Mutations in a nanobody designed against a DUF4920 domain-containing protein

The target was a DUF4920 domain-containing protein from Ahniella.

Target sequence: MKLLGMLAVLVLSTAGANHFGTEDPANLEAKSLASAVSSFKADDQDVQAYSGRVGKVCQAKGCWMQLIDGDVMARVKTGHKFFLPKDLTGNAVVYGKLVKIELSAEQAEHFAKESNDGAVAGAEYQILAQSVTMQ

Starting nanobody, numbered sequentially along the chain: QVQLQESGGGLVQAGGSLRLSCAASGSDFSTYEMDWDRQAPGKQRELVATISSAGSTIYADSVKGRFTISRDNAKNTVYLQMNSLKPEDTAVYYCNADVYDSNGDMYEYWGQGTQVTVSS

Predicted starting complex, target first:
């Protein structure tokens, strides 16, 4: 009988690791991403909380994810300040600055050449995130 | 593959100015979103300024009115003009490029950084 020495790696459940990034302010109130986008103001510089569903997560380093609310998407960028698990899923609140990134006609034409759909929207919503909290 | 090389860092007295440059490789530079980030010793990296492919700019509150990001697509270069420098601006400054592929996935590329030191 060969005794296989199994090193019992205690896999601690990370059920308590629902927060990624810096500590949030007390009494943080989230608005839905769809509501935030529909009322978006380009001169708003505030850091606020936005709620939605986790979409794609960056499979390289977890340095970005999609936040989705109905037909609305914002790309959540961590800025390498923190990283997200590649299998992250569920509902999340993102604390950060919501911005709208305009695309040039050249970039829009470039994406049209790379896809069969033709037109690409002229902008992308992004959240420059300080934290992501799973609900 | 994108390669980024920062230059223009150095030592400057408070109230002075520096201009950082970041030269990028790649034939699609005009489609990149370009950022300047900084990291001071013992602190987290922070966004300083962003310029989109369309030329839209976003600044951190701490640098508004003092710093200006610009790009020259003919030279594949992004700049950060830093005026009215303060000791608090002392950091390593990093150039970043956000590049989208045809599937809408975003890839980030970073330069090696350039040191800016502001003496009082």
């Amino acid at each position: 009988m060969k005794l296989l020495g199994m090193l019992a790696v205690l896999v601690l459940s990370t059920a308590g690791a629902n927060h990624f990034g810096t500590e949030d302010p007390a009494n943080l109130e989230a608005k839905s991403l769809a509501s935030a986008v529909s009322s978006f103001k380009a001169d708003d510089q505030d850091v606020q909380a936005y709620s939605g569903r986790v979409g794609k997560v960056c499979q390289a380093k977890g340095c970005w994810m999609q936040l989705i609310d109905g037909d609305v998407m914002a790309r959540v960028k961590t800025g390498h300040k923190f990283f997200l698990p590649k299998d992250l899923t569920g509902n999340a609140v993102v604390y950060g600055k919501l911005v709208k990134i305009e695309l040039s006609a050249e970039q829009a034409e470039h994406f049209a050449k790379e896809s069969n759909d033709g037109a690409v929207a002229g902008a992308e919503y992004q959240i420059l995130a300080q934290s992501v909290t799973m609900q | 593959q994108v390669q980024l090389q920062e230059s223009g860092g150095g030592l400057v007295q408070a109230g002075g100015s520096l201009r950082l440059s970041c030269a990028a490789s790649g034939s699609d530079f005009s489609t990149y979103e370009m950022d300047w980030d900084r990291q001071a010793p013992g602190k987290q990296r922070e966004l300083v300024a962003t310029i989109s492919s369309a030329g839209s700019t976003i600044y951190a509150d701490s640098v508004k009115g003092r710093f200006t990001i610009s790009r020259d697509n003919a030279k594949n270069t992004v700049y950060l003009q830093m005026n009215s420098l303060k000791p608090e601006d002392t950091a390593v400054y990093y150039c970043n490029a956000d590049v989208y592929d045809s599937n809408g996935d975003m890839y980030e590329y970073w330069g090696q950084g350039t040191q800016v030191t502001v003496s009082s």

All structures and binding effects described here, however plausible, were predicted by computation rather than measured.

The first variant changed binder glutamate 33 to glutamine in CDR1 and glutamate 108 to serine in CDR3, and was predicted to be a better binder. Gln33 kept the hydrogen bond to target Gln126 but gave up a salt bridge with Lys77, while Ser108 lost the hydrogen bond to target His80. These losses did not explain the gain. Binder Asp35 and Asp98 already paired with Lys77, so removing a third acid may have eased repulsion, although neither mutation was tested alone. This variant became the template.

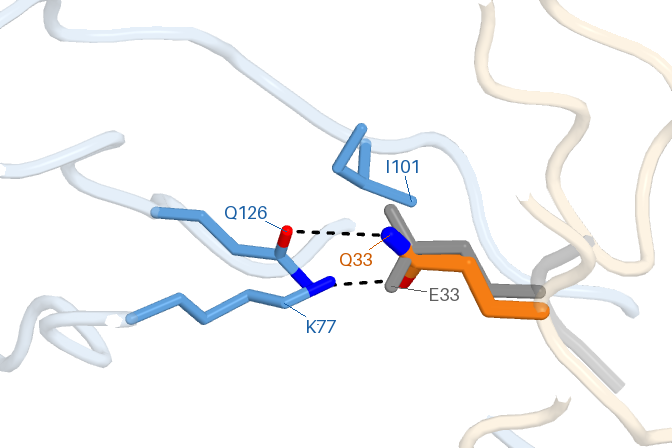
Glutamate 33 to glutamine with target Lys77, Ile101 and Gln126, showing the old side chain in gray, the new one in orange and target residues in blue. These views use one predicted model apiece and draw its polar contacts as dashes; the text goes by what most predictions agree on, which may be fewer bonds.

When serine 53 to methionine was applied in CDR2, modelled binding weakened. Ser53 had formed hydrogen bonds with target Ser104, including its backbone, and with Gln107. Methionine, which lacks a hydroxyl, only lay against these residues and Leu103. Binder Thr31 and Ala54 also lost their packing on target Glu106 and Leu103, respectively, suggesting that the longer side chain disturbed its neighbors. The template was retained.

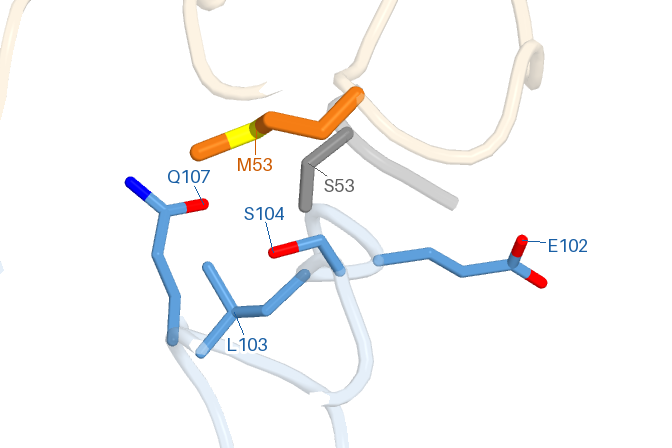
Serine 53 to methionine with target Glu102, Leu103, Ser104 and Gln107.

In this binder, alanine 54 to tyrosine in CDR2 together with tyrosine 100 to aspartate in CDR3 greatly reduced predicted binding. Ala54 had rested on target Glu102 and Leu103. Tyr100 had packed against target Arg75, Phe111 and Glu124, with hydrogen bonds to Glu124 and Gln126. The variant could not be placed reliably on the target, so its contacts were unknown. Added bulk at 54 or loss of the ring at 100 could each have contributed, and both mutations were discarded.

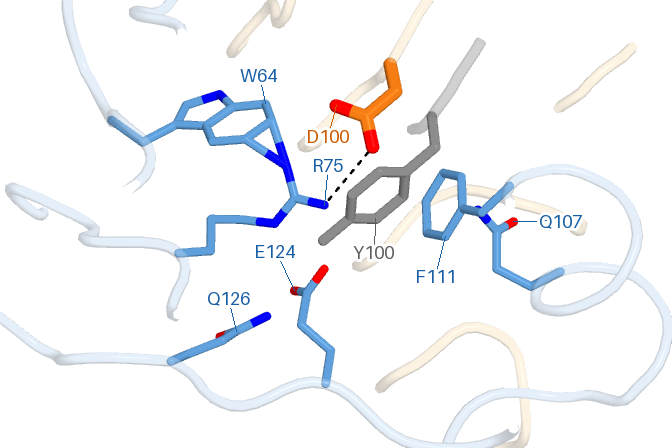
Tyrosine 100 to aspartate with target Trp64, Arg75, Gln107, Phe111, Glu124 and Gln126.

Asparagine 103 to threonine, in CDR3, was predicted to be a neutral change. The backbone of Asn103 had formed a hydrogen bond with target Lys56, whereas threonine only grazed Lys56 and Glu114. Binder Tyr100 also lost its hydrogen bond to target Gln126. Neither bond appeared to be essential, and the template kept its asparagine.

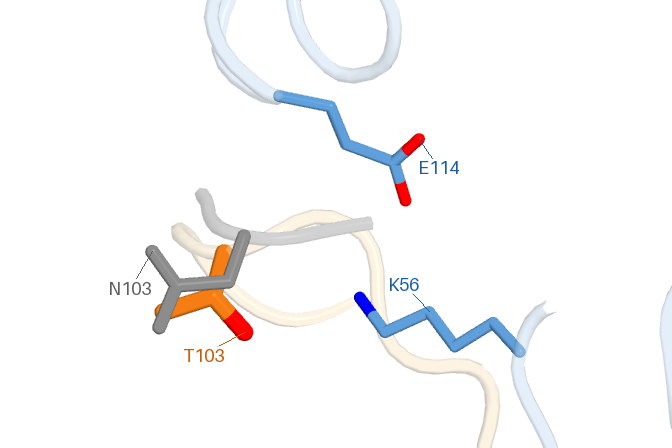
Asparagine 103 to threonine with target Lys56 and Glu114.

When alanine 54 to glycine and tyrosine 100 to aspartate were applied, computed binding weakened sharply. Again, no dependable model of the complex emerged. Glycine removed the methyl group that had met target Glu102 and Leu103, and aspartate put a short acid where a ring had lain against target Phe111 and Glu124. The similar result with a large or a minimal residue at 54 cast suspicion on the shared Asp100, without isolating it. The template stood.

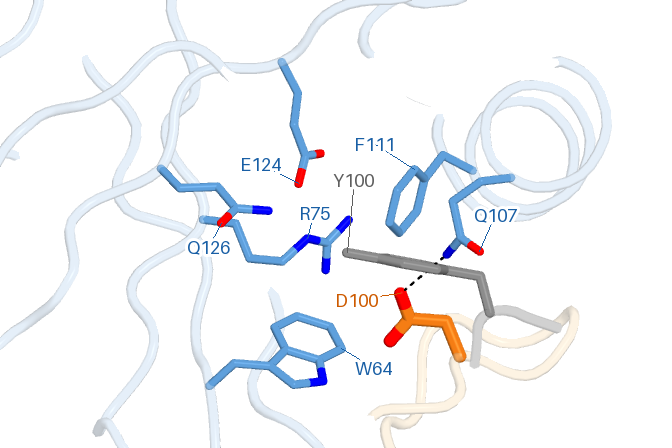
Tyrosine 100 to aspartate with target Trp64, Arg75, Gln107, Phe111, Glu124 and Gln126.

In this binder, tyrosine 59 to glutamine in CDR2 left predicted binding about the same. The tyrosine had made only glancing contact with target Gln45 and Lys97, and glutamine just reached Lys97. This peripheral position apparently had little to lose, and the mutation was not carried forward.

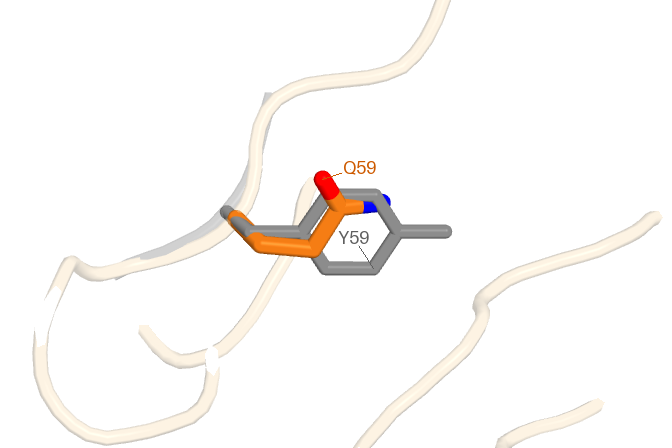
Tyrosine 59 to glutamine, with no target residue near enough to be drawn.

Alanine 54 to serine with isoleucine 58 to threonine, both in CDR2, gave what was predicted to be a much worse binder. Ser54 still packed on target Glu102 and added a hydrogen bond to its backbone, but no longer packed on Leu103. Thr58 merely brushed target Gln45 and Val99, whereas Ile58 had sat against Val99. The new bond apparently could not repay the loss of two nonpolar contacts, although the cost could not be divided between the mutations. Neither was kept.

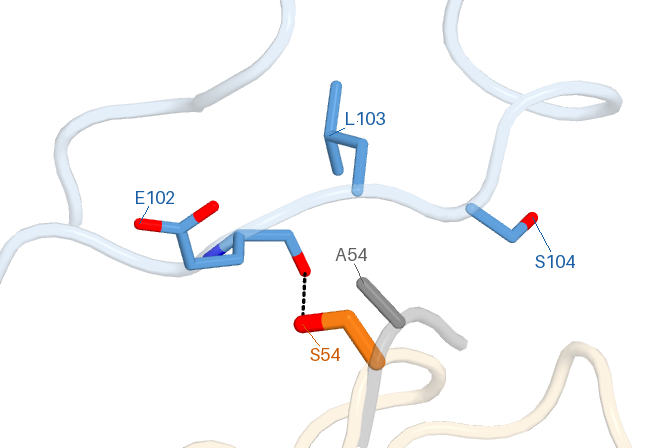
Alanine 54 to serine with target Glu102, Leu103 and Ser104.

When aspartate 28 to isoleucine was applied in CDR1, modelled binding strengthened. The aspartate had no stable contact with the target, whereas isoleucine packed on His110 in a target helix. Binder Tyr100 also gained packing on Gln107, one turn away. The branched hydrocarbon probably covered the histidine ring better than a short, strongly hydrated acid could. This variant became the new template.

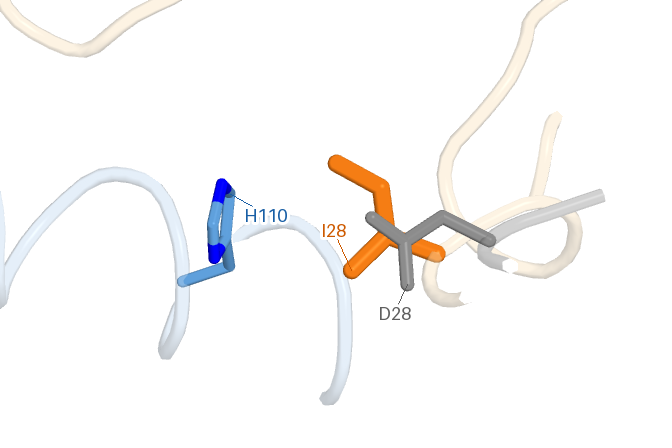
Aspartate 28 to isoleucine with target His110.

In the new template, serine 53 to aspartate together with aspartate 101 to asparagine in CDR3 reduced predicted binding. Asp53 preserved the hydrogen bonds to target Ser104 but lost the one to Gln107, while Asn101 exchanged a marginal contact with target Phe111 for another with His110. Elsewhere, binder Tyr107 gained packing on target Ala60, and binder Ser30 lost its hydrogen bond to target Glu106. An acid at 53 may have been poorly suited to a site near target Glu102 and Glu106, but it was not tested alone. The pair was dropped.

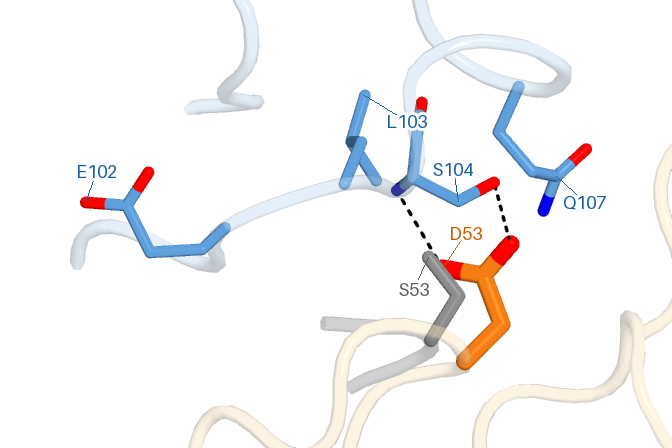
Serine 53 to aspartate with target Glu102, Leu103, Ser104 and Gln107.

Serine 56 to alanine in CDR2 with serine 102 to isoleucine in CDR3 was predicted to give a worse binder. Ala56 lost a faint contact with target Glu102, and Ile102 only skimmed target His110 and Glu114, where serine had made no lasting contact. Binder Thr31 and Tyr100 lost their packing on target Glu106 and Gln107, respectively. The loss may therefore have reflected a shift against the helix, and the template was unchanged.

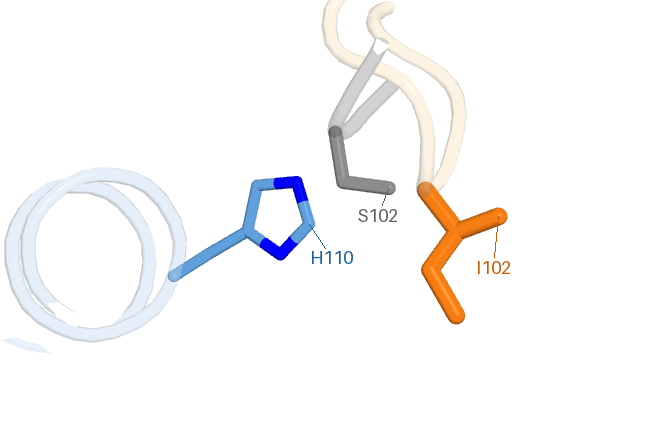
Serine 102 to isoleucine near target His110, with the old binder superimposed on the new pose.

When tyrosine 59 to glutamate was applied, computed binding remained essentially unchanged. The tyrosine had scarcely reached target Lys97, and glutamate made no persistent contact despite carrying the opposite charge to that lysine. As with glutamine, the position seemed to contribute little, and Tyr59 was retained.

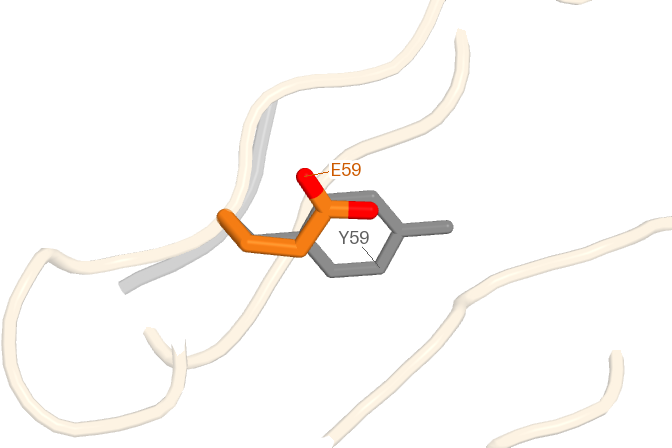
Tyrosine 59 to glutamate, with no target residue near enough to be drawn.

In this binder, alanine 54 to asparagine with tyrosine 100 to arginine greatly reduced predicted binding. Asn54 packed on target Glu102 but not Leu103. Arg100 formed a salt bridge with target Glu124, but lost the ring's packing on Gln107 and Phe111 and brought a positive charge close to target Arg75. Binder Asp61 gained contact with target Gln45, while binder Ser30 and Thr31 lost their hold on target Glu106 and binder Ser53 lost a hydrogen bond to target Ser104. A site flanked by both charges probably suited a neutral ring better, although Asn54 may have shared the cost. Both mutations were set aside.

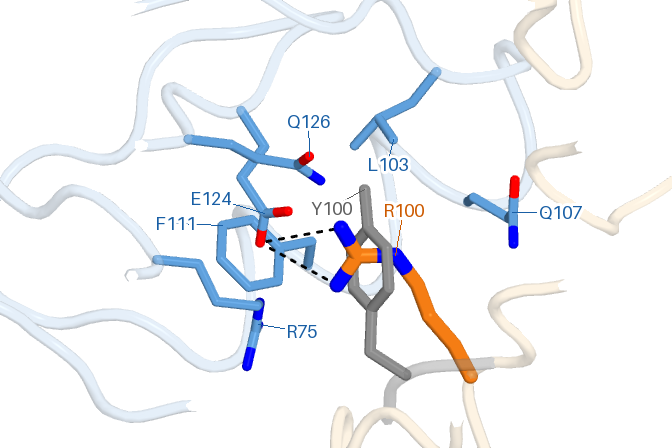
Tyrosine 100 to arginine with target Arg75, Leu103, Gln107, Phe111, Glu124 and Gln126.

Aspartate 101 to isoleucine was predicted to be a neutral change. Both side chains lay at the very edge of target Phe111, so the added hydrophobic surface apparently found little to cover. The result also suggested that Asp53, rather than Asn101, had caused the loss in that earlier pair. The template kept Asp101.

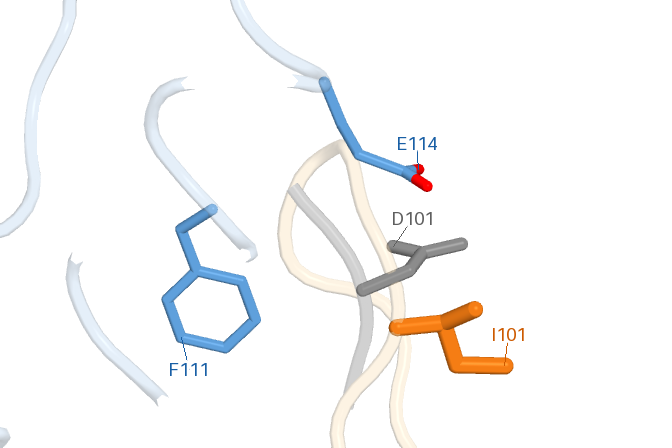
Aspartate 101 to isoleucine with target Phe111 and Glu114.

When serine 53 to leucine and serine 56 to threonine were applied, modelled binding weakened greatly. Leucine packed on target Ser104 but formed none of the serine's hydrogen bonds to Ser104 and Gln107. Thr56, like the serine before it, hardly met target Glu102. The contacts and the earlier methionine result pointed to position 53 as the likelier cause, and the variant was not adopted.

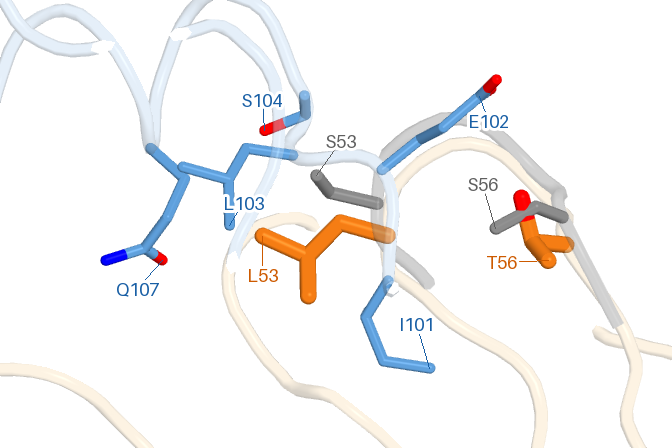
Serine 53 to leucine and serine 56 to threonine with target Ile101, Glu102, Leu103, Ser104 and Gln107.

In this binder, aspartate 35 to arginine in CDR1 with tyrosine 100 to glutamate greatly reduced predicted binding. Asp35 had formed a salt bridge with target Lys77, and Tyr100 had packed on target Gln107, Phe111 and Glu124. No trustworthy pose was obtained. In the template's geometry, the mutations would have put like charges beside Lys77 and Glu124, and either might have disrupted the interface. Neither was carried forward.

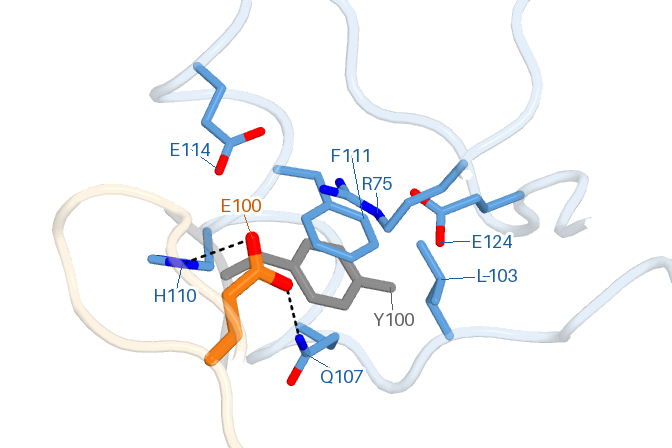
Tyrosine 100 to glutamate with target Arg75, Leu103, Gln107, His110, Phe111, Glu114 and Glu124.

The best design overall carried aspartate 28 to isoleucine, glutamate 33 to glutamine and glutamate 108 to serine. It was predicted to bind far better than the starting nanobody, and its interface was modelled with moderate confidence.

Final sequence: QVQLQESGGGLVQAGGSLRLSCAASGSIFSTYQMDWDRQAPGKQRELVATISSAGSTIYADSVKGRFTISRDNAKNTVYLQMNSLKPEDTAVYYCNADVYDSNGDMYSYWGQGTQVTVSS

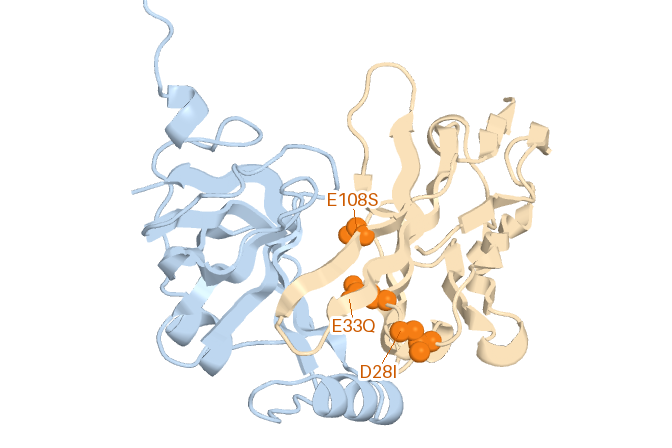
The whole final complex, with the target in pale blue, the binder in pale orange and side chains that differ from the start as orange spheres.

Against the target helix, the predictions favored a hydrophobic binder residue at 28 for His110, small polar residues at 30 and 31 for Glu106, and serine at 53 for Ser104 and Gln107. They also favored tyrosine at 100 against target Gln107, Phe111 and Glu124, alanine at 54 against target Glu102 and Leu103, and isoleucine at 58 against target Val99, although these three were only changed in pairs. Binder Asp35 and Asp98 paired with target Lys77, and neutral residues at 33 and 108 were jointly preferred to glutamates. Among positions never varied, binder Asp105 paired with target Lys56, Met106 packed on target Trp64, Arg75 and Lys77, and Trp110 met target His80. Ser52 and Gly104 of the binder added hydrogen bonds to target Glu102 and Arg75, respectively.

The predictions disfavored variants with a larger side chain at binder position 53, a charge at 100, any tested replacement at 54, or a reversed charge at 35. Changes at 59, 101 and 103 made little difference, and a new hydrogen bond or salt bridge did not rescue variants that had lost nonpolar packing.